Interviewer: How does a nanobody grip a surface where exposed aromatic and aliphatic side chains lie among charged ones? That is the problem posed by the ribosomal silencing factor RsfS from Synergistales.

The target: MSKEAQAIVKSLSDKHAEKITVMNLGETTTLADTFILATANSDVHMNTLLETTLDTLEALELPARVEGATSARWRLVDAGNLVIHIFSRQGRDYYGIERIWGDAETFVFDEEMTV

The starting nanobody: QVQLQESGGGLVQAGGSLRLSCAASGTFSYYDLVGWYRQAPGKQREWVAGISRSGSAGYADFVKGRFTISRDNAKNTVFLQMNSLKPEDTAVYYCNRPNSRTIDLDGPWGKGTQVTVSS

Structure prediction before any mutation:
């Protein structure tokens, strides 16, 4: 797992994100190399997770674009090879993200970083 | 912005098959996911299946093994092949792309396509 992905996972964990999940999509073609998924328990918490993600990417000098910055369900931070998905609990399952890439190499971090 | 239109529904006997189409008016972004959803009368809309631009696909537990989602990049179309249909699959089926500039919103939803499975 890249240094950049580890930094994002740590920042999300420090802000108590739920079910932090790293999915390795591979290095081929037109997709990002890595997805990081995190779940918030409130709209305020979604704001906090988005903010800490952007602050961490800035510290890493990675340009980022945000989609759905005020969404109650799903916020996306596109940092190129690394894409961060912040969901509400309802949004986490509503869009089927984990099932769509269920065959990807996946690591789940539940308040302990073991990888 | 990509616009989506559903077609291919109809009336079929239990055990039968249908193929739904979701036609797009433009190209998807790399992160857009196209999902099929369904809503039976008096029930909440529920996710059925989804597919990424690269072709990665996922399914809800209740339909896995009977339905196959696929895409034809040349036609900008996503399909849902529905086999071994059951009366409980009766619903209006919608396609939608939640990963757009408007992902805060649950749509707009199209008219959908009616699937009716008789016993």
């Amino acid at each position: 797992m890249s240094k950049e992905a580890q930094a994002i996972v740590k920042s999300l964990s420090d802000k108590h994100a739920e079910k932090i999940t790293v999915m390795n999509l591979g290095e081929t073609t037109t997709l990002a190399d890595t997805f990081i998924l995190a779940t918030a328990n409130s709209d305020v918490h979604m704001n906090t997770l988005l903010e800490t993600t952007l602050d961490t990417l800035e510290a890493l000098e990675l340009p980022a674009r945000v989609e759905g910055a005020t969404s109650a369900r799903w916020r996306l931070v596109d940092a190129g090879n690394l894409v961060i998905h912040i969901f509400s609990r309802q949004g986490r399952d509503y869009y089927g993200i984990e099932r769509i890439w269920g065959d990807a190499e996946t690591f789940v971090f539940d308040e302990e970083m073991t990888v | 912005q990509v616009q989506l239109q559903e077609s291919g529904g109809g009336l079929v006997q239990a055990g039968g098959s249908l193929r739904l189409s979701c036609a797009a008016s433009g190209t998807f972004s790399y992160y857009d996911l196209v999902g099929w959803y369904r809503q039976a009368p008096g029930k909440q809309r529920e996710w059925v299946a989804g597919i990424s631009r690269s072709g990665s696909a996922g399914y809800a537990d209740f339909v896995k093994g009977r339905f196959t989602i696929s895409r034809d990049n040349a036609k900008n179309t996503v399909f849902l092949q529905m086999n071994s249909l059951k009366p409980e699959d009766t619903a209006v089926y919608y396609c939608n792309r939640p990963n757009s500039r408007t992902i805060d919103l649950d749509g707009p939803w199209g008219k959908g396509t009616q699937v009716t499975v008789s016993s």

Designer: It has to cover the greasy parts without stranding charges. Every structure, gain, loss and tie discussed here is a computational estimate, not a measurement. Numbering is sequential along each chain, with no antibody scheme, and the parent is the best design so far.

Interviewer: In the binder's CDR3, Ile103 rests against target Gly68 and Trp74. With Ile103→Met, is predicted binding tightened or loosened?

Designer: Tightened, by the look of it. Methionine keeps both contacts, adds target Glu67 and Leu76, and makes a backbone hydrogen bond to target Ser71. Its longer, flexible chain probably follows the surface better. This becomes the parent.

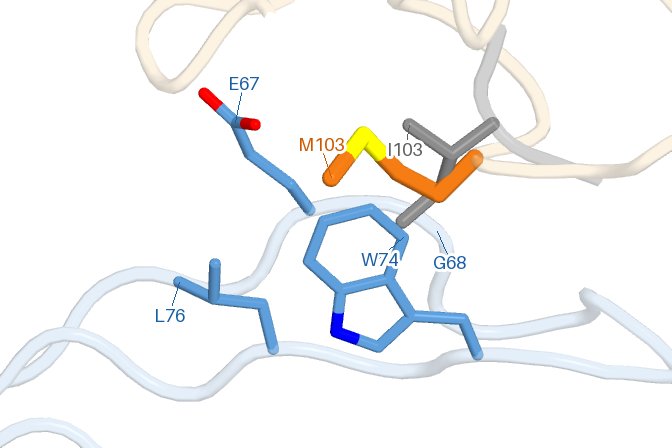
Ile103→Met, with the old side chain gray, the new one orange, and target Glu67, Gly68, Trp74 and Leu76 blue. In every panel, a dashed line is a polar contact in that particular model; the description keeps to bonds found in a majority of the models.

Interviewer: Next door, Thr102 hydrogen-bonds through its backbone to target Ser71. Is Thr102→Met predicted to improve on the parent?

Designer: No, a step backward. Met102 finds no steady partner, and the salt bridge from binder Asp106 to target Arg73 disappears, suggesting a disturbed loop.

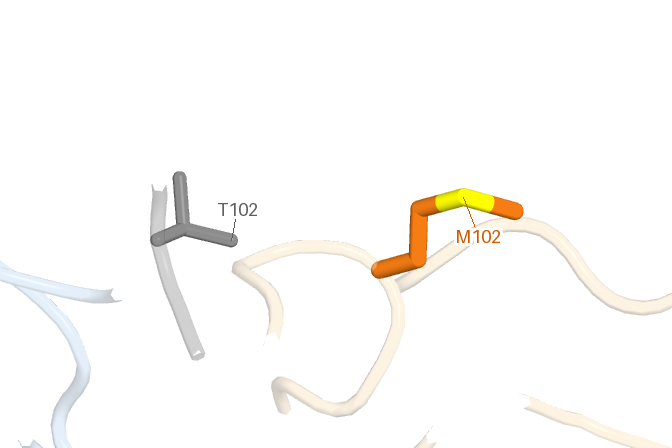
Thr102→Met, with the old binder laid onto the new pose.

Interviewer: Gly50 in CDR2 grazes target Ile100, and Asp104 in CDR3 pairs with target Arg73. Is Gly50→Ser with Asp104→Asn an improvement or a regression?

Designer: A large predicted regression, with no reliable pose. Serine may crowd the interface, and neutral asparagine cannot form a salt bridge, but either could be responsible.

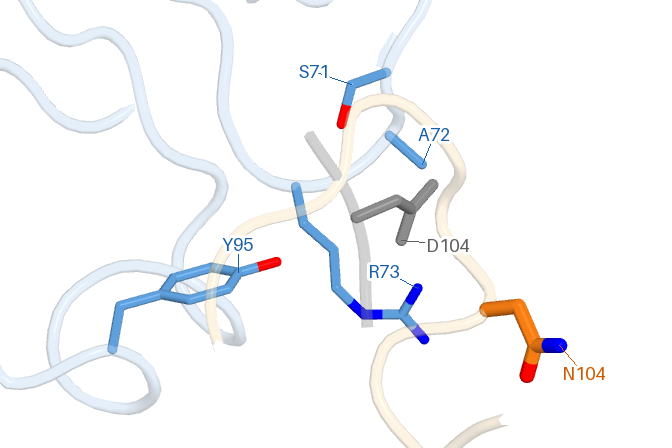
Asp104→Asn, laid onto the parent's pose near target Ser71, Ala72, Arg73 and Tyr95.

Interviewer: Pro98 in CDR3 lies against target Trp74 and Tyr95. Explain what Pro98→Val does to binding.

Designer: It greatly enhances predicted binding. Valine keeps the Trp74 contact, and the pose shifts: binder Tyr30 reaches target Gly26 and Glu27, while binder Tyr31 leaves target Leu76 and Val83. Removing proline's backbone constraint may let the whole nanobody settle differently. This is the new parent, carrying Met103 and Val98.

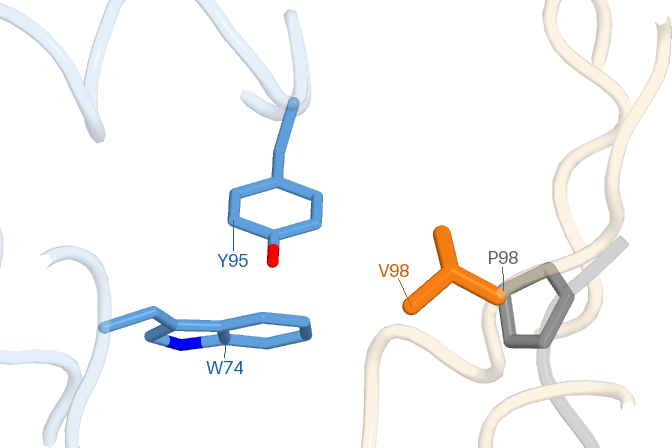
Pro98→Val beside target Trp74 and Tyr95, with the old binder laid onto the new pose.

Interviewer: Leu33 in CDR1 nestles against target Ile97, Ile100 and Trp101, with Gly50 just reaching that Ile100. Does Leu33→Ser plus Gly50→Ala make it bind better?

Designer: No, it is predicted to bind far worse. Both new residues touch target Ile100, but position 33 loses Ile97 and Trp101, and binder Trp47 loses target Tyr95 and Ile100. Serine probably covers this greasy patch poorly, though alanine may share the blame.

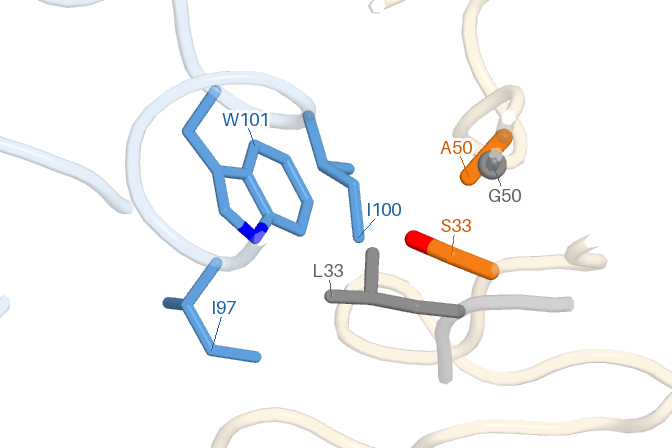
Leu33→Ser and Gly50→Ala beside target Ile97, Ile100 and Trp101.

Interviewer: Can Leu33→Phe alone, at that same hydrophobic patch, be regarded as beneficial?

Designer: No, it is computed to be severely detrimental, and no dependable pose emerges. Hydrophobicity alone seems insufficient: the space may suit leucine's size and shape.

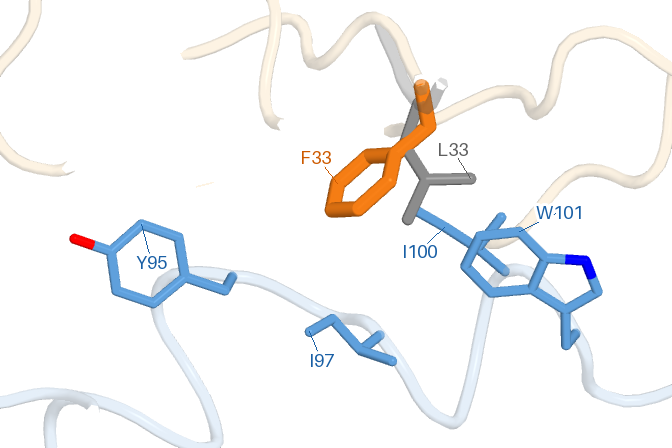
Leu33→Phe near target Tyr95, Ile97, Ile100 and Trp101.

Interviewer: In this parent, Thr102 only brushes target Glu67 and Leu76. Does Thr102→Pro tighten or loosen binding?

Designer: It loosens it greatly in the prediction, leaving the placement uncertain. Proline restricts the backbone and removes its amide hydrogen, so it may disrupt a loop shape that threonine supports.

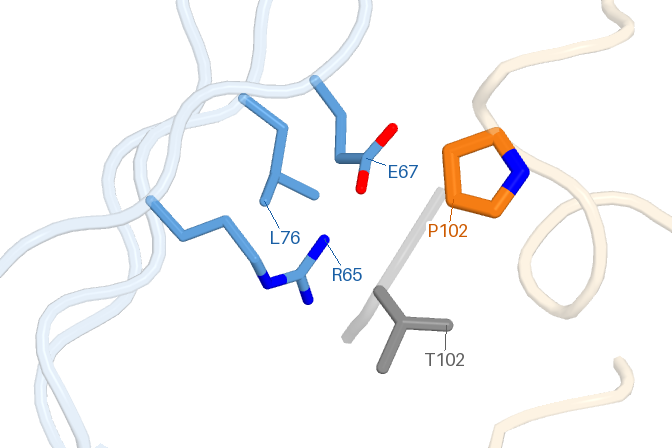
Thr102→Pro, laid onto the parent's pose near target Arg65, Glu67 and Leu76.

Interviewer: In CDR2, Ile51 skims target Ile100 and Ser52 contacts target Trp101. Is Ile51→Val with Ser52→Ile predicted to be an improvement?

Designer: No, a step backward. Val51 remains peripheral and Ile52 touches both target residues, but binder Tyr30 loses target Gly26 and Trp101. Added bulk at 52 may displace neighboring contacts, though this pair alone cannot show that.

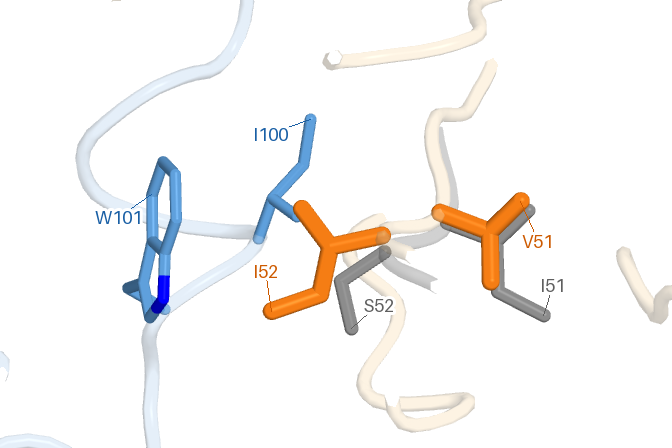
Ser52→Ile and Ile51→Val beside target Ile100 and Trp101.

Interviewer: Back to Gly50, at the edge of target Ile100. Is Gly50→Lys an improvement or a regression?

Designer: A large predicted regression, without a credible pose. A long, charged side chain probably has no room against this hydrophobic stretch. The serine and alanine designs also fit a shortage of space, although each carries another mutation.

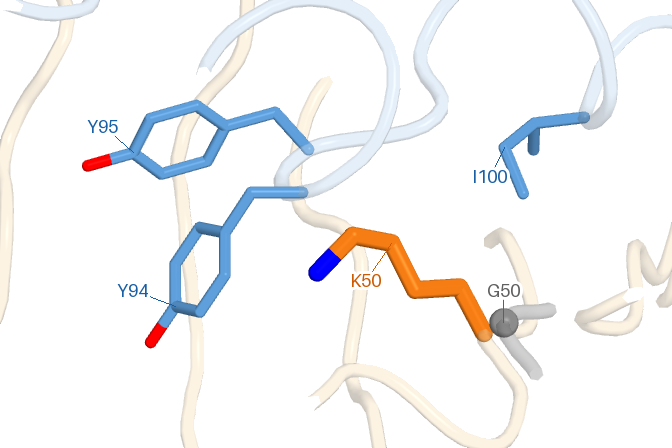
Gly50→Lys near target Tyr94, Tyr95 and Ile100.

Interviewer: Tyr31 in CDR1 touches target Leu25, Asp33 and Phe35, and hydrogen-bonds to that aspartate. Explain what Tyr31→Phe does.

Designer: It impairs predicted binding. The ring sits against target Ala32 and Phe35, but the hydrogen bond is gone, as is the salt bridge from binder Arg53 to target Glu27. The hydroxyl probably helps position this edge of the interface.

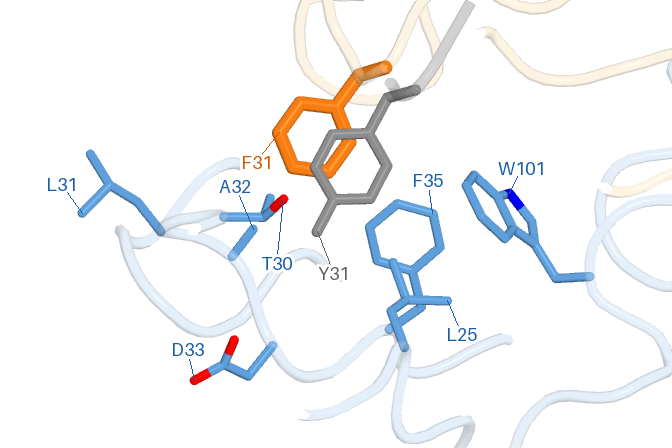
Tyr31→Phe among target Leu25, Ala32, Asp33 and Phe35.

Interviewer: Ser56 in CDR2 hydrogen-bonds to target Asp103 and the backbone of target Ile100, while Val98 touches target Trp74. Does Ser56→Val with Val98→Phe bind better?

Designer: No, far worse, as modelled. Phe98 reaches target Trp74, Tyr95 and Ile97, but Val56 merely leans on target Asp103, with neither hydrogen bond. Binder Ser100 also loses its backbone bond to target His85. Lost polar bonds or crowding by the ring could each explain it.

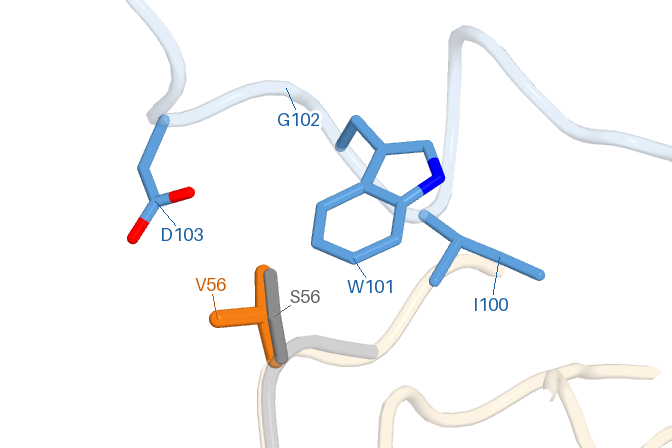
Ser56→Val beside target Ile100, Trp101, Gly102 and Asp103.

Interviewer: Tyr59 in CDR2 makes a backbone hydrogen bond to target Arg99. Is Tyr59→Phe beneficial?

Designer: No, it is predicted to be inconsequential. The bond survives, presumably because it needs no side-chain hydroxyl. The parent keeps tyrosine.

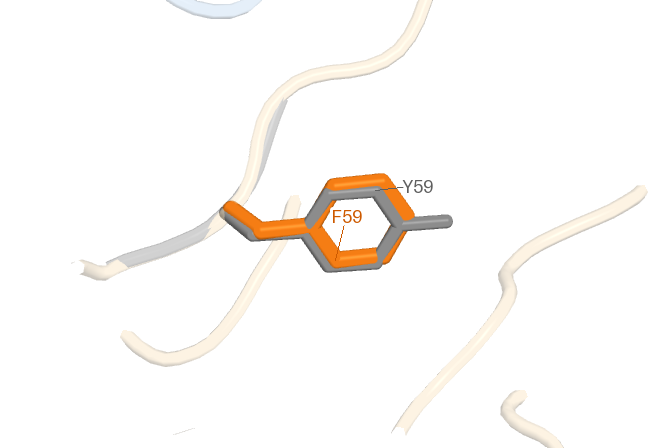
Close-up of Tyr59→Phe.

Interviewer: With Thr102→Leu, replacing that light touch on target Glu67 and Leu76, is binding tightened or loosened?

Designer: Loosened, according to the prediction. Leucine only grazes target Arg65 and Glu67, and binder Ser100 loses target Ile97. As with methionine and proline, the cost may lie in the loop's shape.

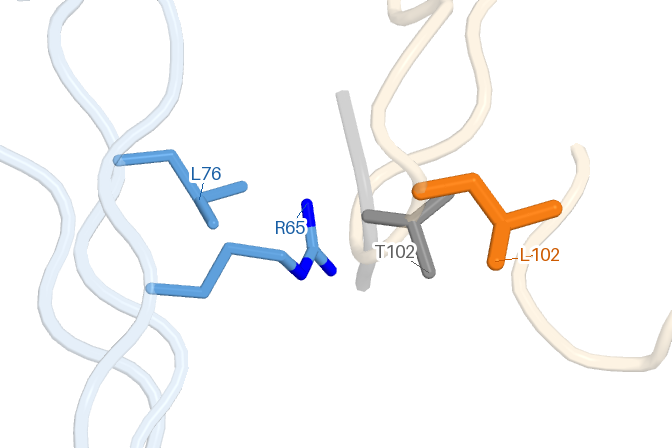
Thr102→Leu near target Arg65 and Leu76.

Interviewer: Ile51 has just its slight contact with target Ile100. Is Ile51→Val by itself predicted to improve on the parent?

Designer: No, roughly equal, so it is not kept. Valine makes the same marginal contact. That points to Ser52→Ile as the likely liability in the earlier pair.

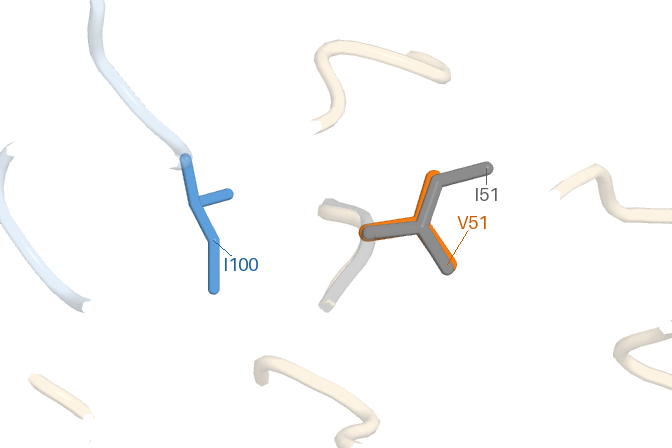
Ile51→Val near target Ile100.

Interviewer: Tyr31 bonds to target Asp33, and Ser52 touches target Trp101. Is Tyr31→Phe with Ser52→Asn an improvement or a regression?

Designer: A predicted regression. Asn52 contacts target Ile100 and Trp101, while Phe31 meets target Leu31, Ala32 and Phe35 without the hydrogen bond. Tyr31→Phe is unfavorable alone, so asparagine evidently fails to rescue it, and its own effect is unclear.

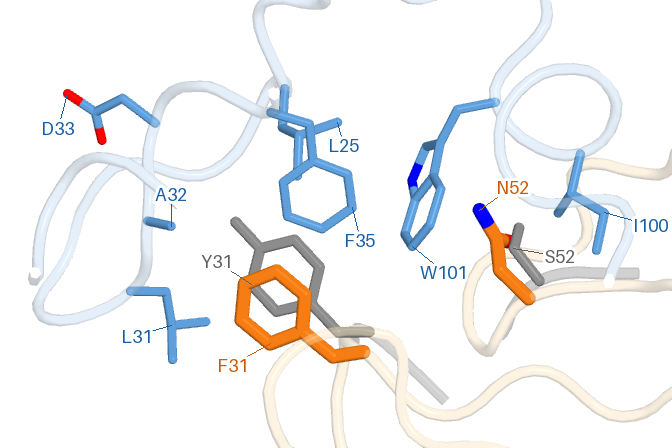
Tyr31→Phe and Ser52→Asn near target Leu31, Ala32, Asp33, Phe35, Ile100 and Trp101.

Interviewer: Arg53 in CDR2 forms a salt bridge with target Glu27. Explain what Arg53→Tyr does.

Designer: It impairs modelled binding. Tyrosine has no lasting contact, and binder Tyr30 loses target Gly26 and Trp101. This acidic loop seems to prefer a positive partner.

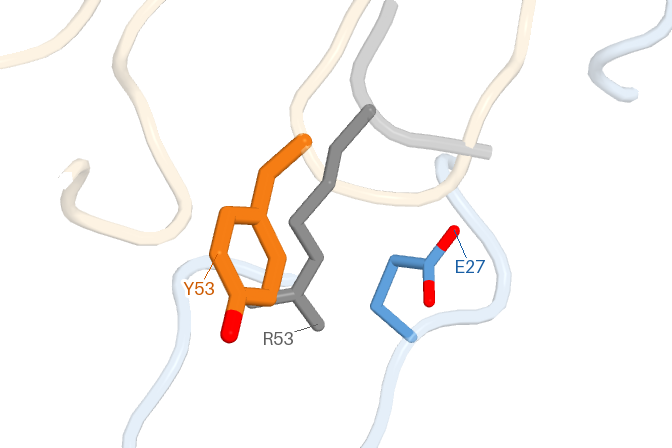
Arg53→Tyr near target Glu27.

Interviewer: Arg101 in CDR3 pairs with target Asp33 and Asp78, lies against target Phe35 and Val83, and bonds to the backbone of target Gly80. Tyr59 has its backbone bond to target Arg99. Does Tyr59→Val with Arg101→Ser bind better?

Designer: No, predicted binding drops sharply. The pose shifts, leaving Ser101 faintly touching target Glu67 and Gly68, and Val59 hardly reaching target Arg99. Losing arginine's network is a plausible cause, but valine's share cannot be separated.

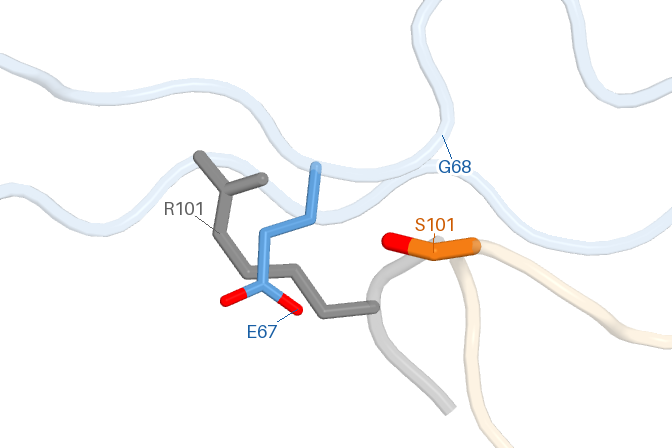
Arg101→Ser near target Glu67 and Gly68, with the old binder laid onto the new pose.

Interviewer: Neither Ser54 in CDR2 nor Gly107 in CDR3 has a steady target contact. Can Ser54→Arg with Gly107→Glu be regarded as beneficial?

Designer: Yes, it is predicted to be beneficial, and both are kept. Arg54 forms salt bridges with target Glu27 and Asp103, bonds to the backbone of target Leu25, and lies against target Trp101. Glu107 makes no steady contact. Arginine's reach and charge offer a likely explanation, though neither mutation appears alone.

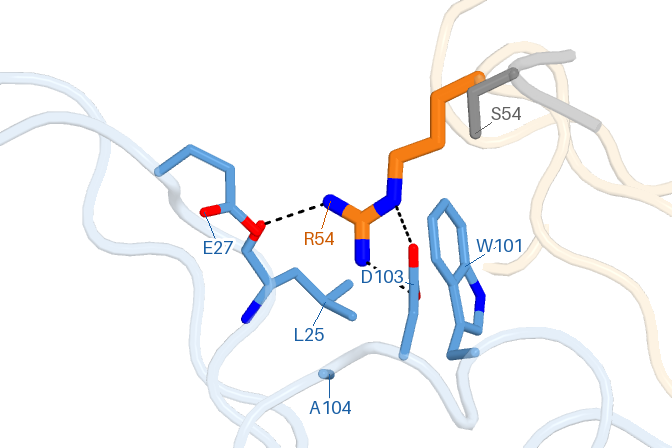
Ser54→Arg among target Leu25, Glu27, Trp101, Asp103 and Ala104.

Interviewer: Which design is best overall?

Designer: That last one, carrying Ser54→Arg, Pro98→Val, Ile103→Met and Gly107→Glu. It is predicted to bind far better than the start, with a confidently modelled interface.

Its sequence: QVQLQESGGGLVQAGGSLRLSCAASGTFSYYDLVGWYRQAPGKQREWVAGISRRGSAGYADFVKGRFTISRDNAKNTVFLQMNSLKPEDTAVYYCNRVNSRTMDLDEPWGKGTQVTVSS

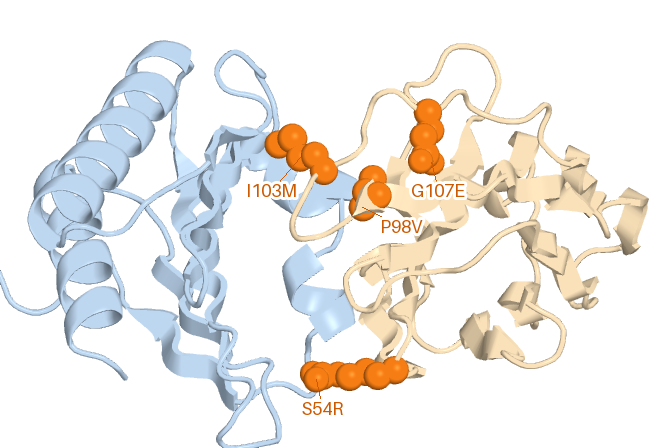
The final complex, with the target pale blue, the binder pale orange, and side chains that differ from the start as orange spheres.

Interviewer: So what does this target want from a binder?

Designer: The predictions favor a closely fitted hydrophobic center. Binder Leu33 covers target Ile97, Ile100 and Trp101, framework Tyr37 and Trp47 meet the helical stretch around target Tyr94, and Val98, Met103 and Leu105 gather around target Trp74. Branched valine suits 98, and flexible methionine suits 103.

Around that center, they favor positive charges and hydrogen-bond donors facing the target's acids: Arg101 for Asp33 and Asp78, arginine at 53 or 54 for Glu27, Tyr31's hydroxyl for Asp33, and Ser56 for the Ile100 backbone. Binder Asp61 complements target Arg99.

They favor keeping Gly50, Ser52 and Thr102, while tolerating valine at 51 and phenylalanine at 59. What they disfavor is extra bulk at 33 or 50, proline at 98 or 102, long greasy side chains at 102, and trading polar partners for hydrophobic ones at the rim.